Substitutions in a minibinder against a HIT family protein

An arginine on a short helix near the N terminus stands out in this site, among prolines, alanines and other mostly nonpolar residues. The target is a HIT family protein from Bacteria candidate phyla, possibly a single domain of it, and the binder was a 66-residue miniprotein. All structures were modelled, and changes in binding were judged from those models rather than by experiment.

Target sequence: MSCPFCRIARGELSAHILYEDPWVMAFLDAAPMAPGHTLVVPKVHVERFSELPEDLAGKMFSAAVRVGRALQEALSAPGLTVGLNDGRVAGQGVPHVHLHLVPRFPQDGGGSLHSLLPYRRLRPDPELAERVKALLSGQGK

Starting binder: MELTEEEYEELLSNPESRRAAEEMRKAYGFSTPREFIRDLHEEMEKEGKTPSLQDIEDKLMIMFYS

Predicted structure:
Amino acid sequence: MSCPFCRIARGELSAHILYEDPWVMAFLDAAPMAPGHTLVVPKVHVERFSELPEDLAGKMFSAAVRVGRALQEALSAPGLTVGLNDGRVAGQGVPHVHLHLVPRFPQDGGGSLHSLLPYRRLRPDPELAERVKALLSGQGK
Amino acid sequence: MELTEEEYEELLSNPESRRAAEEMRKAYGFSTPREFIRDLHEEMEKEGKTPSLQDIEDKLMIMFYS
């Protein structure tokens, strides 16, 4: 069983392609939630955000900026939601990293990242912050 | 070109494809998964190539999971 995003990247499965370079492809979502809803994917198969090489992540986000700007101009969309779900628990359905670009319009009924989870009134945790910083110092090579 | 009864049965014999078709037909307002798959097939044909059953299944999975 092959990955459908890999098949799109190889030209084996059709899609409405908006952007392509040697590393990245952007195409319209097949079941868009808003006009112009677009996916940006690496051409190589990477399943998880944590496995994404940093250089490729940079290329993906640069493409997303270019494509997002074009989407907003074409649609006169005053906003854009950019994000991804990593892991099944966060809602990732296709196991190939894909960044969503969702054009936003006044009164479109959508929310923001602040409505993602119900308990948004937690306080910052200084002990957690120190643990994360320690882990990042160990990864910094 | 229309899908045959055998092709519909083959596609829907996969439980995951059957579930995805049921959810997608609801989202798009079709009465049956068969009507939704026919519409999807017709849309894919407009893109210039007759899709294989695997192409239809892959597109269905993209729609359901992405």

The arginine, target Arg7, formed salt bridges with Asp55 and Asp58 on the binder's fourth helix, which supplied most of the starting interface. Every substitution below was in the binder, and each variant was built on and compared with the current lead, initially the starting design.

1. Tyr65Leu replaced a fourth-helix ring that rested on target Gly93. Predicted binding was stronger, and the variant became the current lead. Leucine kept the same contact, so a smaller aliphatic group may simply have fitted better against the exposed backbone of this glycine.

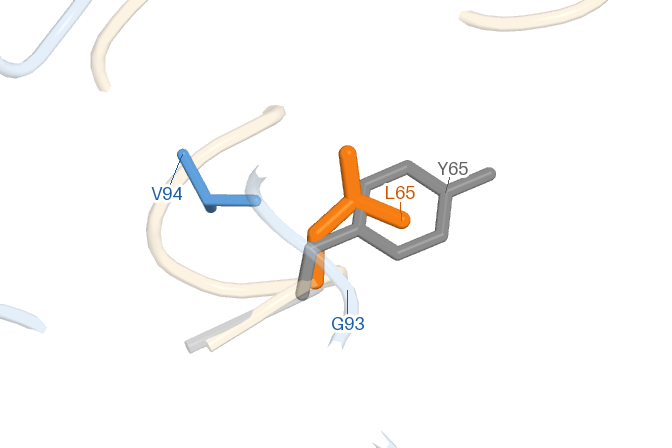
Tyr65Leu beside target Gly93 and Val94, with the old side chain gray, the new one orange and target residues blue. Only one of the repeated predictions is pictured each time, with dashes for its possible hydrogen bonds; the discussion ignores those that don't recur across predictions.

2. Glu47Val/Asp55Asn altered two acids: Glu47, on the third helix, hydrogen-bonded to target Ser14 and His16, while Asp55 paired with Arg7 and lay against Leu13. The variant ranked far lower, with no reliable binding mode. Neutralizing a partner of Arg7 was a plausible cause, but the substitutions were not separated.

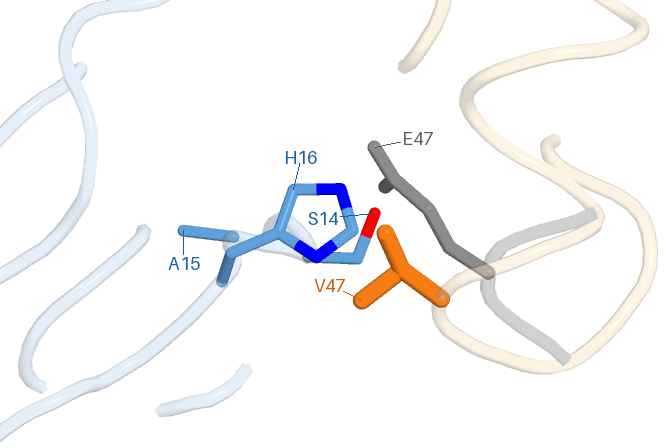
Glu47Val with target Ser14, Ala15 and His16.

3. Asp55Lys/Lys59Phe reversed the charge facing target Arg7 and removed a lysine that hydrogen-bonded to the backbone of target Ser14. The pair was predicted to be severely damaging. The model could not place the binder confidently, and either change might have been responsible.

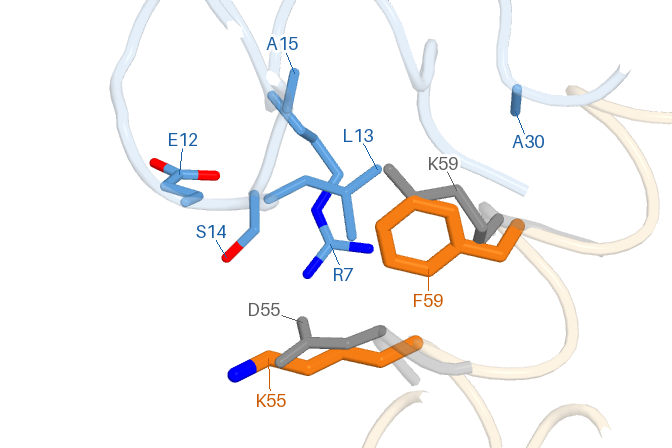
Asp55Lys/Lys59Phe near target Arg7, Leu13, Ser14 and Ala30.

4. Glu47Met exchanged the carboxylate bonded to target Ser14 and His16 for a flexible nonpolar chain. This was computed to be favorable and was carried forward. Methionine lay across Ser14, Ala15 and His16, suggesting that covering this loop was worth more than the hydrogen bonds.

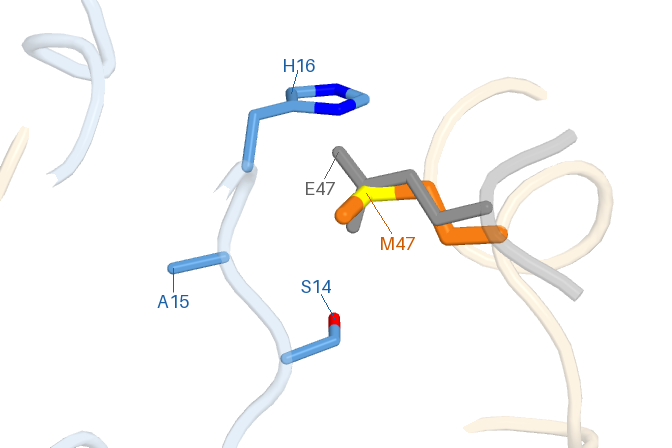
Glu47Met against target Ser14, Ala15 and His16.

5. Leu65Arg put a charge at the position resting on target Gly93. The variant was inferior by the score. Arginine still reached Gly93 but gained no polar partner, so its charge probably went uncompensated.

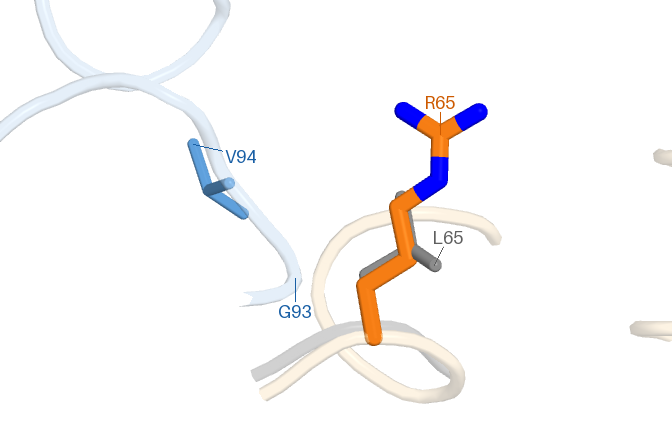
Leu65Arg beside target Gly93 and Val94.

6. Met63Glu changed a fourth-helix residue that covered target Ala30 and Ala31. Predicted binding was much weaker, and no dependable complex emerged. Alanine methyl groups offer a carboxylate nothing in return for the water it must shed, which may explain the loss.

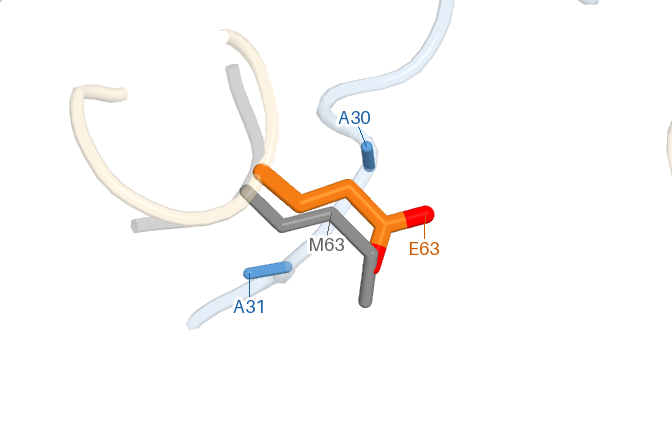
Met63Glu with target Ala30 and Ala31.

7. Ser66Arg enlarged the binder's last residue, which had hydrogen-bonded to target Asp29 at the start but now only grazed Phe5, Asp29, Val94 and His100. The change was predicted to be tolerated, with no real gain, and serine stayed. A hydrogen bond involving backbone formed with target His98, apparently adding little.

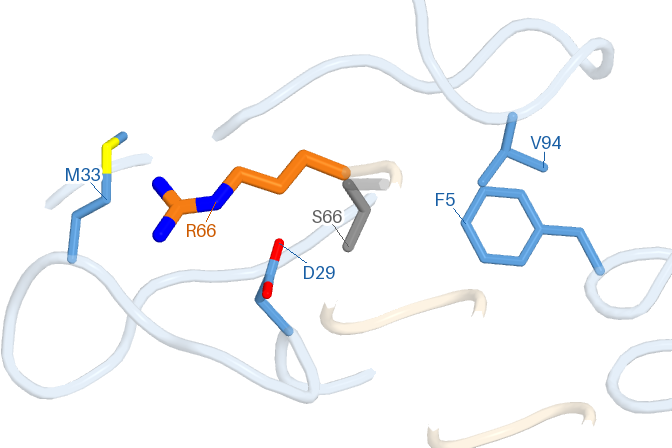
Ser66Arg among target Phe5, Asp29, Met33 and Val94.

8. Tyr28Val shortened a second-helix residue that brushed target Ala30, Ala31 and Pro32. It ranked lower. Valine made no lasting contact with the target, so the ring may have closed off the edge of the interface or supported the binder's own fold.

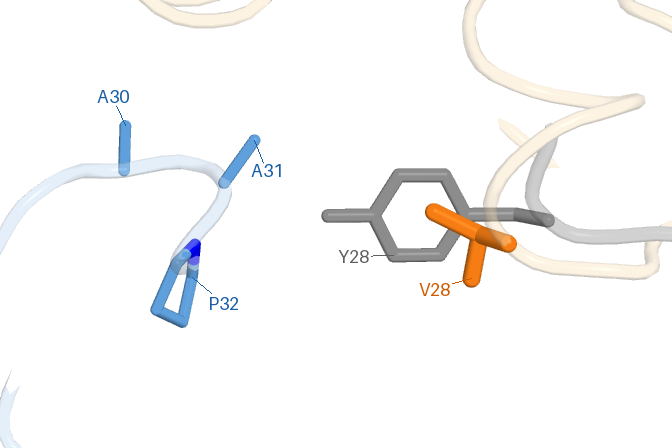
Tyr28Val near target Ala30, Ala31 and Pro32.

9. Asp55Lys, this time alone, replaced the acid that met target Arg7 and Leu13. It was computed to be highly unfavorable, leaving the binder's placement uncertain. Charge reversal here was thus damaging by itself, presumably because repulsion replaced a salt bridge.

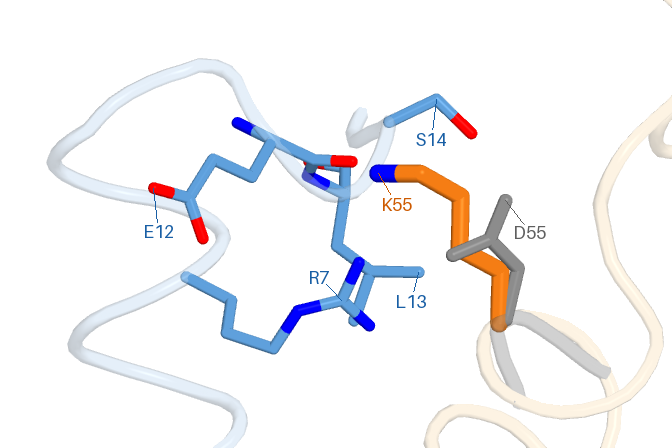
Asp55Lys, laid onto the earlier design's pose, with target Arg7, Glu12, Leu13 and Ser14.

10. Tyr28Ile set a larger branched residue in place of the ring that skimmed target Ala30, Ala31 and Pro32. The variant was markedly inferior by the score. Like valine, isoleucine lost steady contact, and beta branching may have suited the helix poorly. The contacts did not explain why it fared worse than valine.

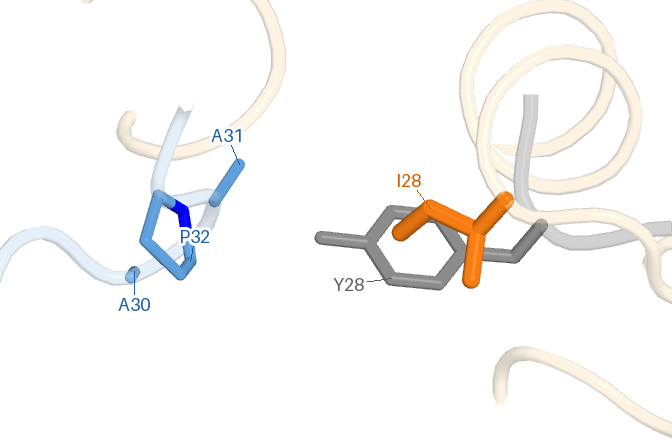
Tyr28Ile near target Ala30, Ala31 and Pro32.

11. Lys59Arg/Ile62Arg changed the lysine bonded to the target Ser14 backbone and the isoleucine seated on target Pro4 and Phe5. Predicted binding became far weaker, without a trustworthy pose. A charge forced onto that hydrophobic pair seemed the likelier problem, although Ile62Arg was not tested alone.

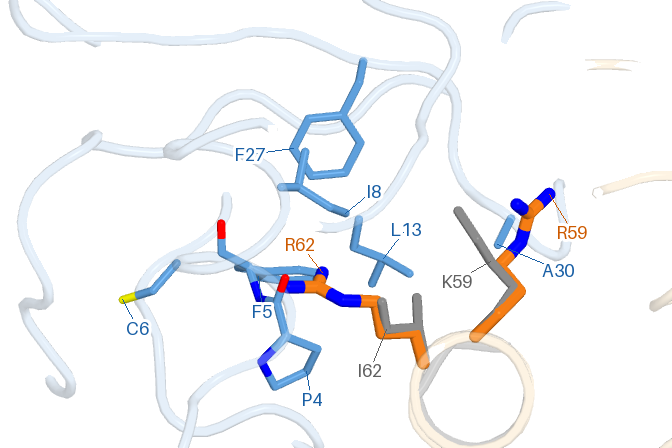
Lys59Arg/Ile62Arg, laid onto the earlier design's pose, near target Pro4, Phe5, Leu13 and Ala30.

12. Asp55Glu added a methylene to the acid that engaged target Arg7 and Leu13. This ranked far lower, and the model found no convincing arrangement. Since the charge was unchanged, the salt bridge appeared to depend on the shorter reach of aspartate as well.

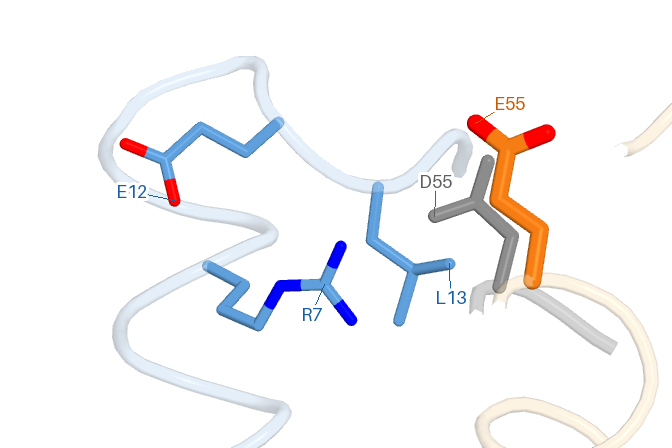
Asp55Glu with target Arg7, Glu12 and Leu13.

13. Met63Asp placed a short acid where methionine covered target Ala30 and Ala31. The substitution was predicted to be very damaging. As with glutamate, the pose became unreliable, consistent with a patch that needed nonpolar cover.

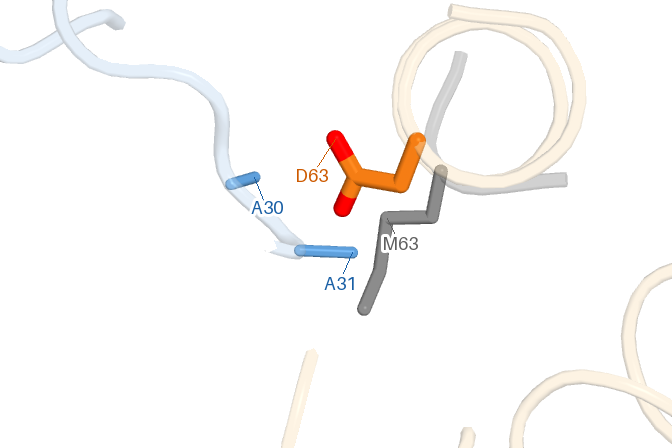
Met63Asp with target Ala30 and Ala31.

14. Met63Arg offered a long, positive side chain in place of the methionine on target Ala30 and Ala31. It was computed to be strongly unfavorable. Arginine kept both contacts and even hydrogen-bonded to the Ala30 backbone, but that probably failed to repay the cost of burying a charge.

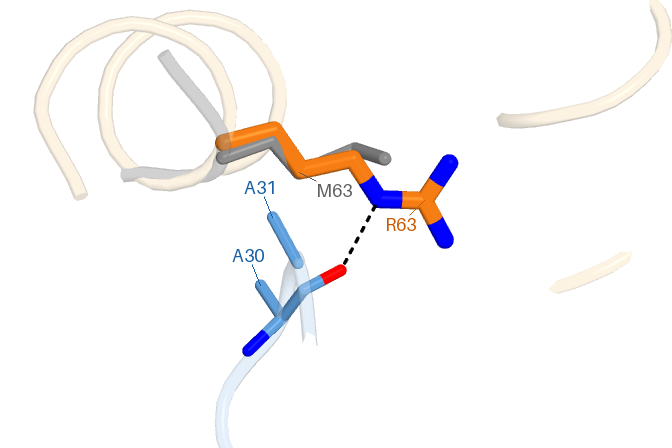
Met63Arg against target Ala30 and Ala31.

15. Asp58Glu/Leu65Tyr lengthened the acid that paired with target Arg7 and touched Pro4, and restored the original ring at target Gly93. The variant ranked much lower and had no credible docked position. Tyrosine had already proved less favorable than leucine but had allowed a defined interface, so the longer acid probably contributed too.

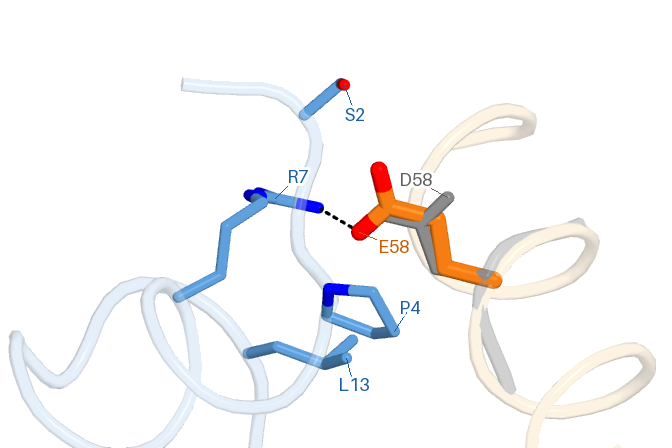
Asp58Glu near target Ser2, Pro4, Arg7 and Leu13.

16. Met63Phe/Ser66Gly put a ring at the position covering target Ala30 and Ala31, and removed the side chain that grazed Phe5, Asp29, Val94 and His100. Together they made predicted binding far weaker, with no secure pose. A rigid ring may have fitted badly, or glycine may have loosened the terminus.

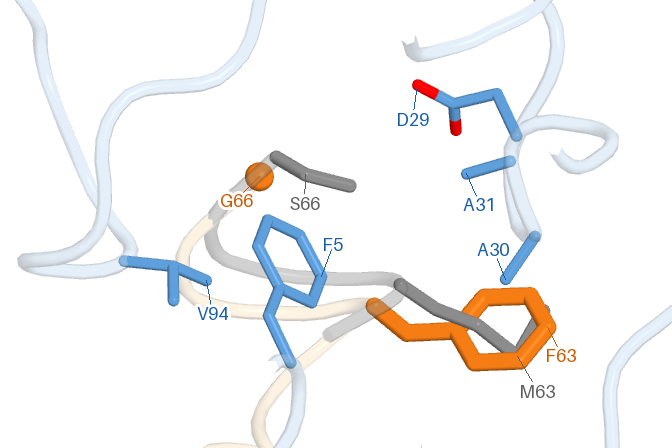
Met63Phe/Ser66Gly near target Phe5, Asp29, Ala30, Ala31 and Val94.

17. Lys59Phe, on its own, removed the amine that bonded to the target Ser14 backbone. The result was far inferior by the score. Phenylalanine settled on target Ala30, while binder Met47 lost contact with Ala15, suggesting that a stiff, uncharged ring disturbed the neighboring fit.

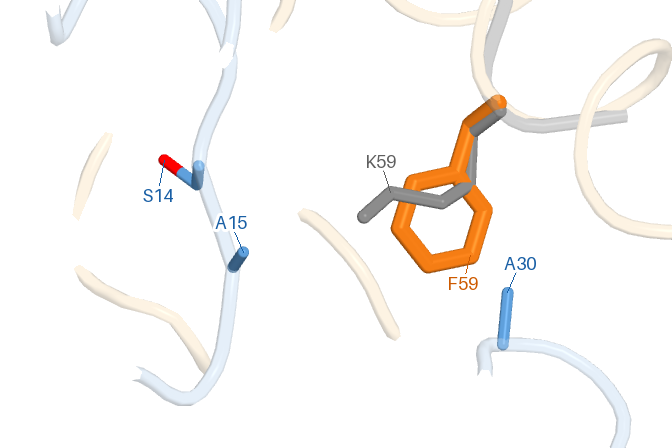
Lys59Phe with target Ser14, Ala15 and Ala30.

18. Lys59Arg/Ser66Val changed that same partner of target Ser14, along with the serine lying loosely near Phe5, Asp29, Val94 and His100. The pair was predicted to be advantageous and became the current lead. Arg59 lay on target Ala30 without the Ser14 bond, which was therefore dispensable, and Val66 nestled against target Leu39 and Val94. Added hydrophobic contact was a plausible reason, though neither substitution could be credited alone.

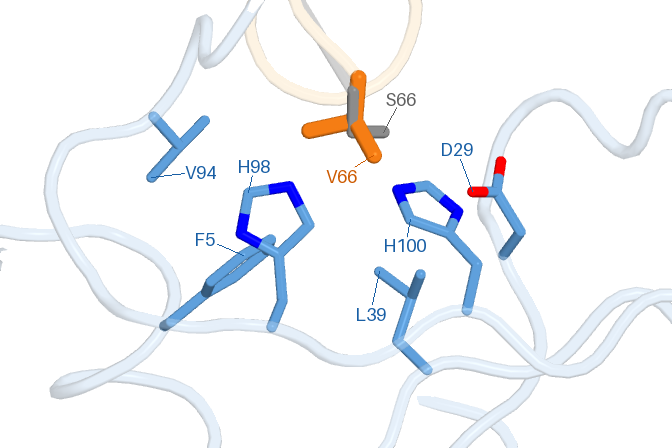
Ser66Val among target Phe5, Asp29, Leu39, Val94, His98 and His100.

19. Val66Tyr enlarged the terminal residue seated on target Leu39 and Val94. The variant ranked far lower and was not kept. Tyrosine left those partners and only skimmed target Ala31, His98 and His100. Binder Lys49 gained a hydrogen bond to the target Gly11 backbone while Met47 lost Ala15, hinting that the ring did not fit and shifted the binder.

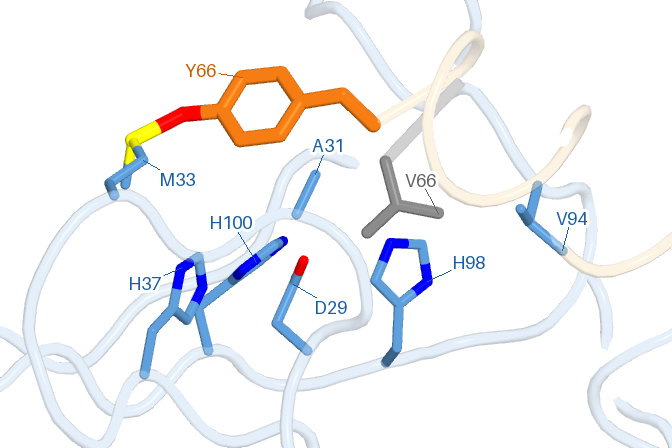
Val66Tyr near target Ala31, Val94, His98 and His100.

The best design was variant 18, carrying Glu47Met/Lys59Arg/Tyr65Leu/Ser66Val. It ranked far higher than the start, and its interface was predicted with confidence.

Final binder: MELTEEEYEELLSNPESRRAAEEMRKAYGFSTPREFIRDLHEEMEKMGKTPSLQDIEDRLMIMFLV

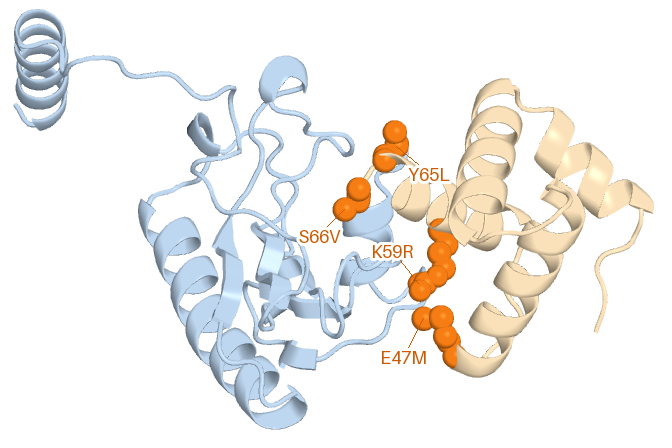
The final complex, with the target pale blue, the binder pale orange and side chains that differ from the start as orange spheres.

The predictions favored short acids at target Arg7, with nonpolar side chains over the surrounding surface. Binder Asp55 and Asp58 supplied the salt bridges, with the clearest evidence at 55, where even glutamate was very damaging. The nonpolar contacts came from binder Met47 on target Ser14 to His16, Ile62 on Pro4 and Phe5, Met63 on Ala30 and Ala31, Leu65 on Gly93 and Val94, and Val66 on Leu39 and Val94. Binder position 59 suited a long, flexible, basic residue, and Tyr28 was worth keeping despite its light contact.

The models disfavored charges at binder positions 63 and 65 and probably 62, a longer acid at 55 and probably 58, valine or isoleucine at 28, and aromatic rings at 59, 65 and 66. An added hydrogen bond did not by itself signal stronger predicted binding, and each gain came with a well-fitted aliphatic side chain.